# Fitting an antibody to a helical face of a Paenibacillus DUF2573 protein

An arginine stands out on the helical surface of this target, a DUF2573 domain-containing protein from Paenibacillus. Its side chain offers both a positive charge and a flat face to lie against. Other basic residues lie to one side, and glutamates and a glutamine to the other.

Target sequence: MTDNLSASFDALLEKYADLLTGHTDTATVEKVKMWALYNHMHKTMPNLTRHWNNANPEGKAAVRALFEEIKQMNEAHRANEGDEQ

The starting antibody Fv: VH: EVQLQESGPSLVKPSQTLSLTCSVTGDSITNDYWSWIRKFPGNKLEYMGYIDEDGDTIYHPSLKSRISITRDTSKNQHYLQLSSVTTEDTATYYCANGRLRYWGEGTLVTVSA VL: DIVLTQSPATLSVTPGDSVSLSCRASQSVDISLHWYQQKSHESPRLLIKYANYLMSGIPSRFSGSGSGTDFTLSINSVETEDFGMYFCQQSRRSLYTFGGGTKLEIK

Co-folded model of the target and the binder:
């Protein structure tokens, strides 16, 4: 039963990554997952993420790089869709 | 459109502190990261470091003991201080935003006795 | 530090030639590789972000490709305004690094 949920949720994440970035390779899906989870943790428990950032400046910088990469992939994906107006 | 302009002395003596100002117009400095870059004679570019939206900094390891990047959000300015300069610090200094999309005009700083 | 090695150091070409500039990273930077042009007495100008995304206002004769460790900037039919220095830069790690540059000069 949990294997069925895990497989179906993996397919959902792949579709989410596809719609967001236009990419479905494993590396991109993992980036999107980490980005989404970090976003949620920061929104719901900001003291946790702030404490982690303060204790881990390289980690803070790595998360910034991840967010910038996702934003770029989203911008590129949206621009390609708009080309066919 | 974001615009950046460096200002400060063009000549600094060895062992002194190089101090530069970056003035930003067209956006608030609280909305981005802000970087300092220098270009040595011979066209070698070196990323010196940044200050982020929270006031946290990341510095090039070779500069870490001598560099300070600070900001004044009320003046919309960032500052570079590089202490104990030598002739090896002679370069054109640029400020830029965090993504290196917008650059200042650059200012040549010569370290000479 | 991630070392970016650009080759060749100098390209001498005639306007109208097509050229490719190489940037090789010492470790993977995924797609976080950017290309800049710097003409004499000017600031660097961002041409391409994230390996292949052409910036607004940059002529379509410029294109970028690659991922991981090997990246290429291509200029189709070089124009006289294209002569100058070209740098790659990585943003995968918080300490950004630049390549040593390629000088594009008139033959």
């Amino acid at each position: 039963m949990t294997d069925n949920l895990s497989a179906s949720f993996d397919a959902l994440l792949e579709k989410y990554a596809d719609l967001l970035t236009g990419h479905t390779d494993t590396a991109t899906v993992e980036k999107v997952k980490m980005w989404a989870l970090y976003n949620h943790m920061h929104k719901t428990m900001p003291n946790l993420t702030r404490h982690w950032n303060n204790a881990n400046p390289e980690g803070k910088a790595a998360v910034r790089a991840l967010f910038e990469e996702i934003k770029q992939m989203n911008e590129a994906h949206r621009a390609n869709e708009g080309d066919e107006q | 459109e974001v615009q950046l302009q460096e200002s400060g002395p063009s000549l600094v003596k060895p062992s002194q502190t190089l101090s530069l100002t970056c003035s930003v117009t067209g956006d608030s400095i609280t909305n981005d990261y802000w970087s300092w870059i220098r270009k040595f004679p011979g066209n070698k570019l070196e990323y010196m470091g940044y200050i982020d939206e929270d006031g946290d900094t990341i510095y090039h390891p070779s500069l870490k003991s001598r560099i300070s990047i600070t900001r004044d959000t009320s003046k919309n300015q960032h500052y570079l201080q590089l202490s104990s300069v030598t002739t090896e610090d002679t370069a054109t200094y640029y400020c830029a935003n965090g993504r290196l999309r917008y650059w200042g005009e650059g200012t040549l700083v010569t370290v000479s006795a | 530090d991630i070392v970016l090695t650009q080759s060749p150091a100098t390209l001498s070409v005639t306007p109208g030639d097509s050229v490719s500039l190489s940037c090789r990273a010492s470790q993977s930077v995924d797609i976080s590789l950017h290309w800049y042009q710097q003409k004499s007495h000017e600031s660097p100008r961002l041409l391409i972000k994230y390996a292949n995304y052409l910036m607004s206002g940059i002529p379509s004769r410029f294109s970028g490709s690659g991922s991981g460790t090997d990246f290429t900037l291509s200029i189709n039919s070089v124009e006289t305004e294209d002569f100058g220095m070209y740098f790659c830069q990585q943003s995968r790690r918080s300490l950004y690094t630049f390549g040593g540059g390629t000088k594009l000069e008139i033959k």

Nothing here was made or assayed: every structure and binding effect is a prediction. Residues are numbered sequentially along each chain, without an antibody numbering scheme.

At the start, heavy Y33 and E53 meet that arginine, target R64, while heavy D52, D54 and D56 pair with target K60. The light chain covers target E69, Q72 and A76. Each variant is compared with the working design, the best so far.

## The CDR-H2 and CDR-L2 tyrosines

Heavy Y50 grazes target A61, and light Y50 lies against target E69 and Q72. What do heavy Y50->W and light Y50->N do together?

Result: Predicted affinity is lower, and no reliable pose emerges. Tryptophan may crowd its site, or asparagine may cover too little.

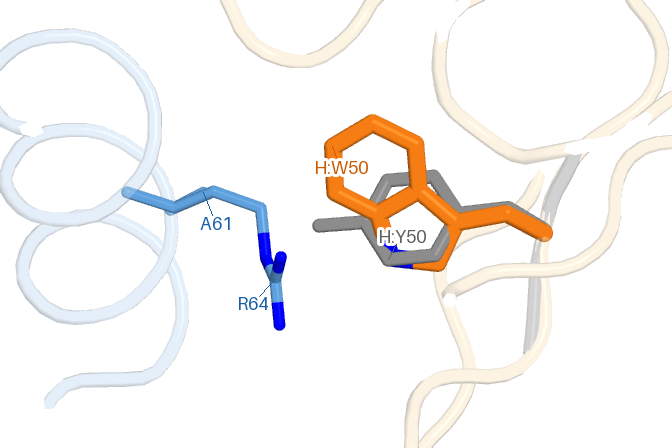
Heavy Y50->W near target A61 and R64, overlaid on the earlier pose, with the old side chain gray, the new one orange and target residues blue. Each close-up shows one of several predicted models, with close polar atoms joined by dashes; the text goes by what most predictions agree on, which may be fewer bonds.

Light S94 only brushes target E58 and A61. How does light S94->A fare alongside light Y50->L, at the contact with target E69 and Q72?

Result: The modelled interface improves, and this becomes the working design. Leucine keeps the tyrosine's partners, while light A94 rests on target E58 and hydrogen-bonds to it through the backbone. Heavy Y50 gains a hydrogen bond to target R64 and light R93 pairs with target E58, though light K49 loses its salt bridge to target E75. CDR-L3 may sit more snugly, but neither swap can claim the gain alone.

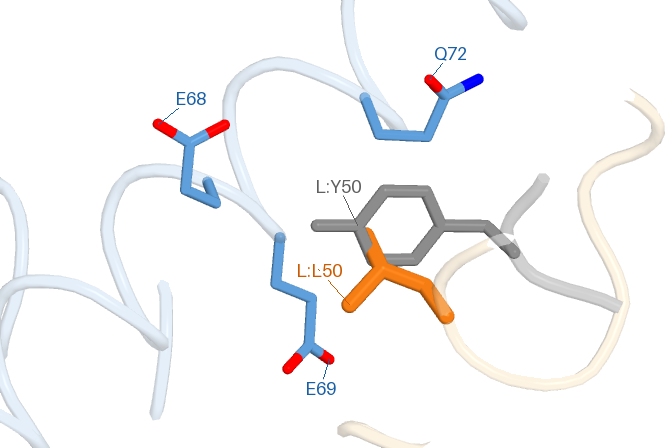
Light Y50->L beside target E68, E69 and Q72.

## Around the target's glutamates

Light D30 pairs with target K31 but lies near the like-charged target E69. Light Y53 covers target Q72 and A76, and light A94 meets target E58. What follows from light D30->T, Y53->P and A94->V?

Result: Predicted binding is sharply reduced, with no dependable pose. Proline could distort CDR-L2, and branched valine may not fit where alanine does.

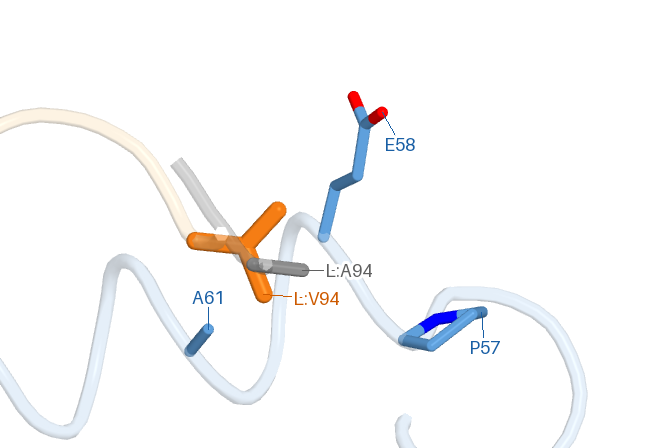
Light A94->V with target P57, E58 and A61.

Heavy R99 lies along target E68 and forms a salt bridge with it. What does heavy R99->P change?

Result: Predicted binding is essentially unchanged, and the swap is not kept. Proline makes no steady contact, so the salt bridge probably adds little, as is common for charge pairs exposed to water.

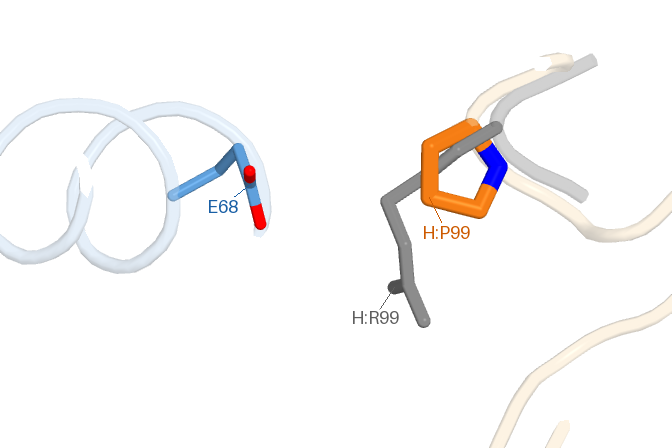
Heavy R99->P next to target E68.

Light R93 pairs with target E58, whereas heavy D32 and light L95 have no steady partner. How do heavy D32->N, light R93->A and light L95->I fare?

Result: The calculation disfavors them and leaves the pose uncertain. The missing charge pair may matter, but the other swaps could equally disturb loop shape.

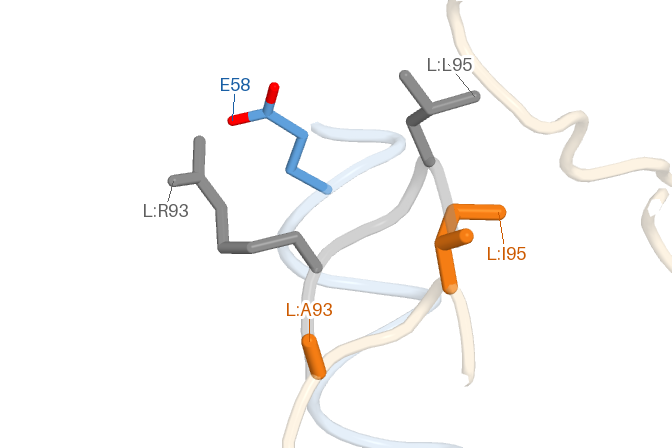
Light R93->A and L95->I, with target E58.

## The target's arginine and its surroundings

Heavy E53 forms a salt bridge with target R64, and light S91 skims target A65. What happens with heavy E53->Q and light S91->L?

Result: The modelled interface deteriorates badly, and the antibody has no convincing placement. Glutamine removes a charge facing the arginine, and leucine may be too bulky for the gap.

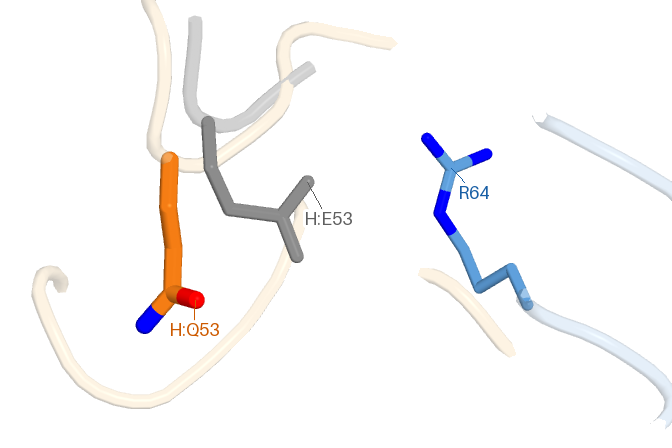
Heavy E53->Q beside target R64.

Heavy Y50 hydrogen-bonds to target R64. What about heavy Y50->D alone?

Result: Predicted affinity is much higher, and the swap enters the working design. Aspartate forms a salt bridge with target R64, which heavy D52 and E53 release. Heavy D54 leaves target K60 to rest on target R50, heavy D56 pairs with that same R50, and heavy I58 settles against target K60. A well-placed carboxylate seems to satisfy R64 and let the loop's other acids spread across the basic patch.

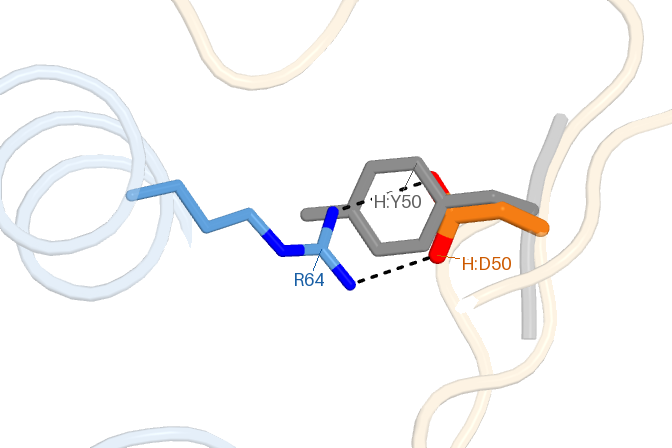
Heavy Y50->D at target R64, with the earlier binder superposed on the variant's pose.

## Hydrophobic contacts along the helix

Light L50 now lies on target E68 and Q72, light Y96 grazes target R64, and heavy R101 has no steady contact. What do heavy R101->G, light L50->Y and light Y96->W do?

Result: They are expected to reduce affinity greatly, and no trustworthy pose appears. Larger rings may crowd this arrangement, or glycine may loosen CDR-H3.

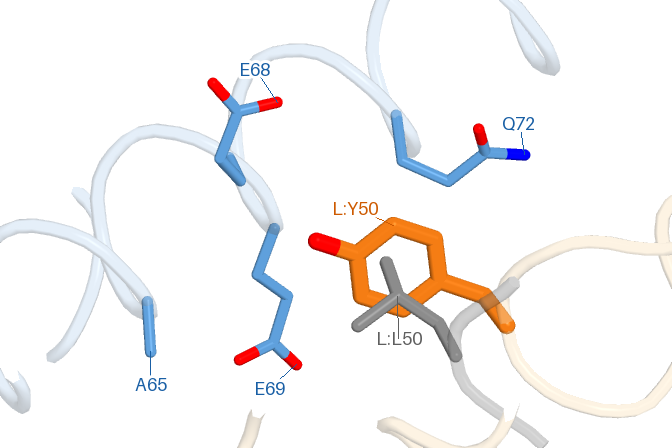
Light L50->Y among target A65, E68, E69 and Q72.

Heavy I58 rests on target K60, and light Y53 on target Q72. How does the site respond to heavy I58->L with light Y53->E?

Result: Predicted binding falls steeply, leaving the pose unresolved. Glutamate replaces a broad ring with a negative charge near an acidic stretch, a plausible cause, though leucine's different branching may also matter.

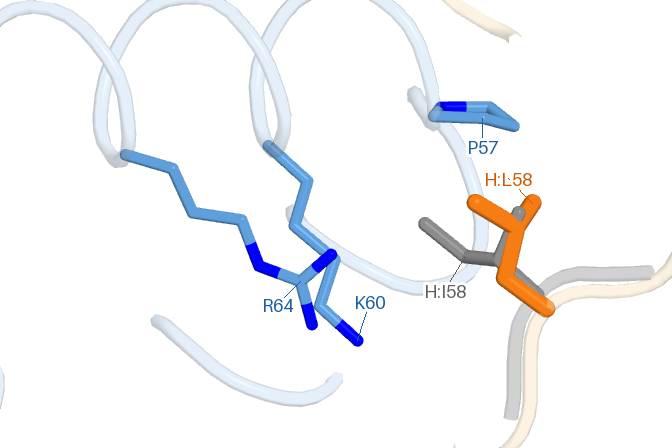
Heavy I58->L near target P57, K60 and R64, overlaid on the earlier pose.

Light D30 sits near the like charge of target E69, and light L50 covers target E68 and Q72. What comes of light D30->G and L50->A?

Result: The pair is strongly disfavored by the calculation and yields no firm pose. Any relief from repulsion may be outweighed by lost leucine surface or a floppier CDR-L1.

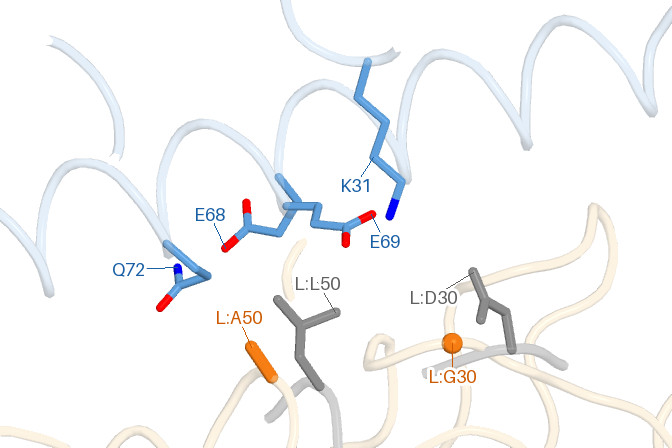
Light L50->A and D30->G, with target K31, E68, E69 and Q72.

## The basic patch and the light-chain contacts

Heavy D54 lies against target R50, with a backbone hydrogen bond. What if heavy D54->E accompanies light L50->T, at target E68 and Q72?

Result: Predicted affinity is lower. Glutamate stays on target R50 and hydrogen-bonds to target H42, but the backbone bond is gone. Heavy D56 gains contact with target N54. Threonine hardly reaches the leucine's partners, and light K49 loses its hydrogen bond to target Q72. Thinner light-chain coverage may outweigh the additions.

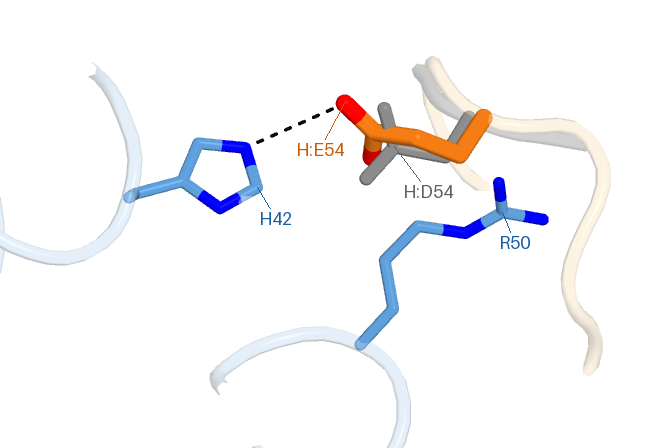
Heavy D54->E with target H42 and R50.

Heavy Y33 lies against target R64, which light Y96 grazes, and light R92 skims target A61, A62 and A65. What do heavy Y33->H, light R92->T and light Y96->D do?

Result: The modelled interface deteriorates severely, with no credible pose. Losing both tyrosines may strip away the arginine's aromatic surroundings.

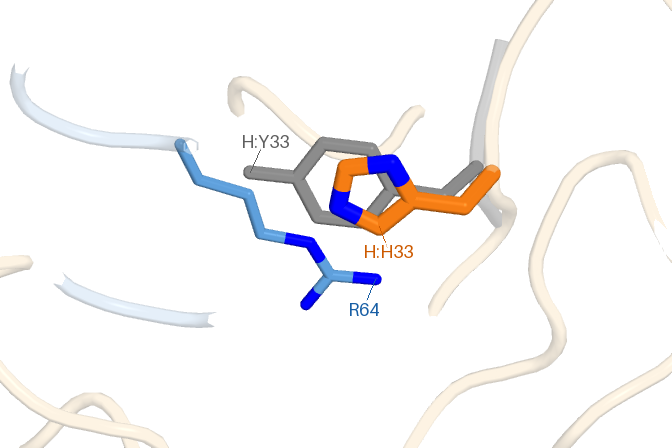
Heavy Y33->H at target R64, overlaid on the earlier pose.

Heavy D54 meets target R50, and light Y53 meets target Q72. How do heavy D54->I and light Y53->S compare?

Result: Predicted binding is greatly reduced, and the placement is uncertain. Isoleucine removes an acid from basic surroundings and serine gives up the ring's surface, so either could be responsible.

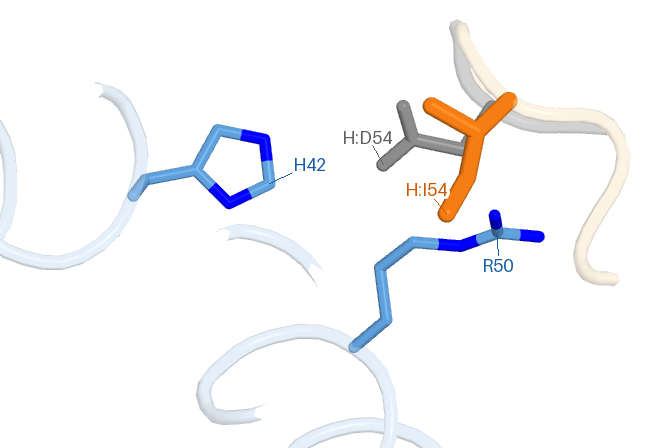
Heavy D54->I near target H42 and R50, overlaid on the earlier pose.

## The rim of the interface

In the working design, heavy R99 and light N52 have no steady contact, and light R93 only brushes target E58 and A61. What follows from heavy R99->P, light N52->T and light R93->S?

Result: Predicted binding is improved, and all three swaps are carried forward. Proline grazes target E68, threonine has no steady partner, and serine remains marginal. Light L50 regains target E69, and light D30 no longer sits close to that charge. However, light K49 loses its hydrogen bond to target Q72, and light A94 its packing on target E58. These mixed changes do not clearly explain the gain.

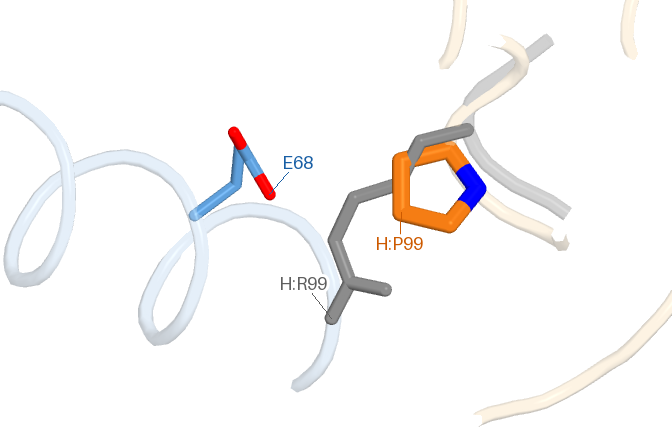
Heavy R99->P beside target E68.

Light R92 skims target E58, A61 and A62. What does light R92->G do?

Result: Predicted affinity is about level, so arginine stays. Glycine just reaches target E58, while heavy R101 pairs with target E75 but approaches target K71. The long side chain appears to contribute little.

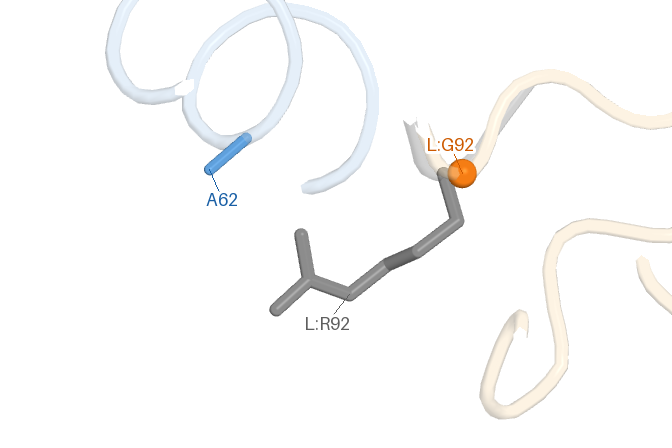
Light R92->G near target A62.

Light M55 makes slight contact with target Q72. What about light M55->E?

Result: The calculation shows no real preference, and methionine is retained. Glutamate has no steady partner. Light S93 gains a hydrogen bond to target E58, while heavy R101 nears the like-charged target K71. Position 55 is probably too peripheral to matter much.

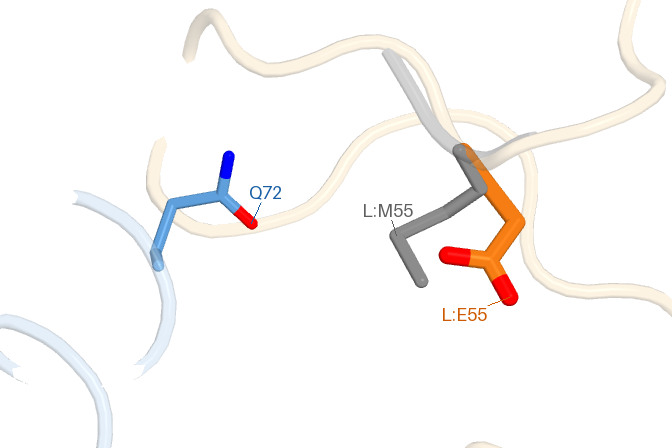
Light M55->E near target Q72.

## The ring against the arginine

Heavy Y33 lies against target R64. How does heavy Y33->W fare?

Result: Predicted binding is effectively unchanged, and tyrosine remains. Tryptophan makes the same contact, suggesting that either large ring suits the arginine.

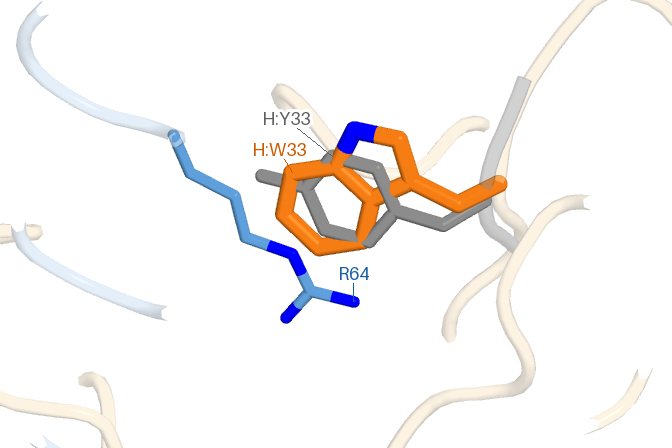
Heavy Y33->W against target R64.

## What this target wants

The best design combines heavy Y50->D and R99->P with light Y50->L, N52->T, R93->S and S94->A. Its modelled interface is confident, and its predicted affinity is much higher than at the start.

Its sequence: VH: EVQLQESGPSLVKPSQTLSLTCSVTGDSITNDYWSWIRKFPGNKLEYMGDIDEDGDTIYHPSLKSRISITRDTSKNQHYLQLSSVTTEDTATYYCANGPLRYWGEGTLVTVSA VL: DIVLTQSPATLSVTPGDSVSLSCRASQSVDISLHWYQQKSHESPRLLIKLATYLMSGIPSRFSGSGSGTDFTLSINSVETEDFGMYFCQQSRSALYTFGGGTKLEIK

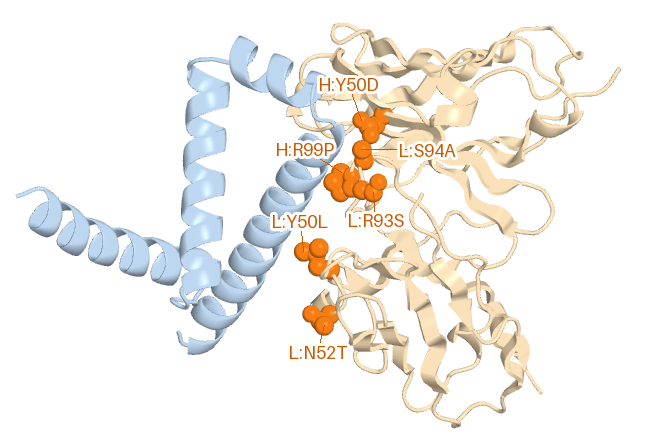
The whole final complex, with the target pale blue, the binder pale orange and side chains that differ from the start as orange spheres.

The predictions favor an acidic CDR-H2 facing the basic patch. The clearest evidence is for aspartate at heavy 50, paired with target R64, beside tyrosine or tryptophan at heavy 33. Heavy D52 and I58 hold target K60, heavy D54 and D56 engage target R50, and D54 also reaches target H42.

Across target E68, E69, Q72 and A76, the favored design places hydrophobic surface from light I31, L50 and Y53, with light K49 lying on E68. A small alanine at light 94 fits against target P57, its backbone bonding to target E58. Arginine seems dispensable at heavy 99 and light 92.

The calculations argue against shrinking light L50, giving up the ring at light 53, removing the acids at heavy 53 or 54, and adding bulk at light 91, 94 or 96. These cautions are tentative, because each such swap came with others.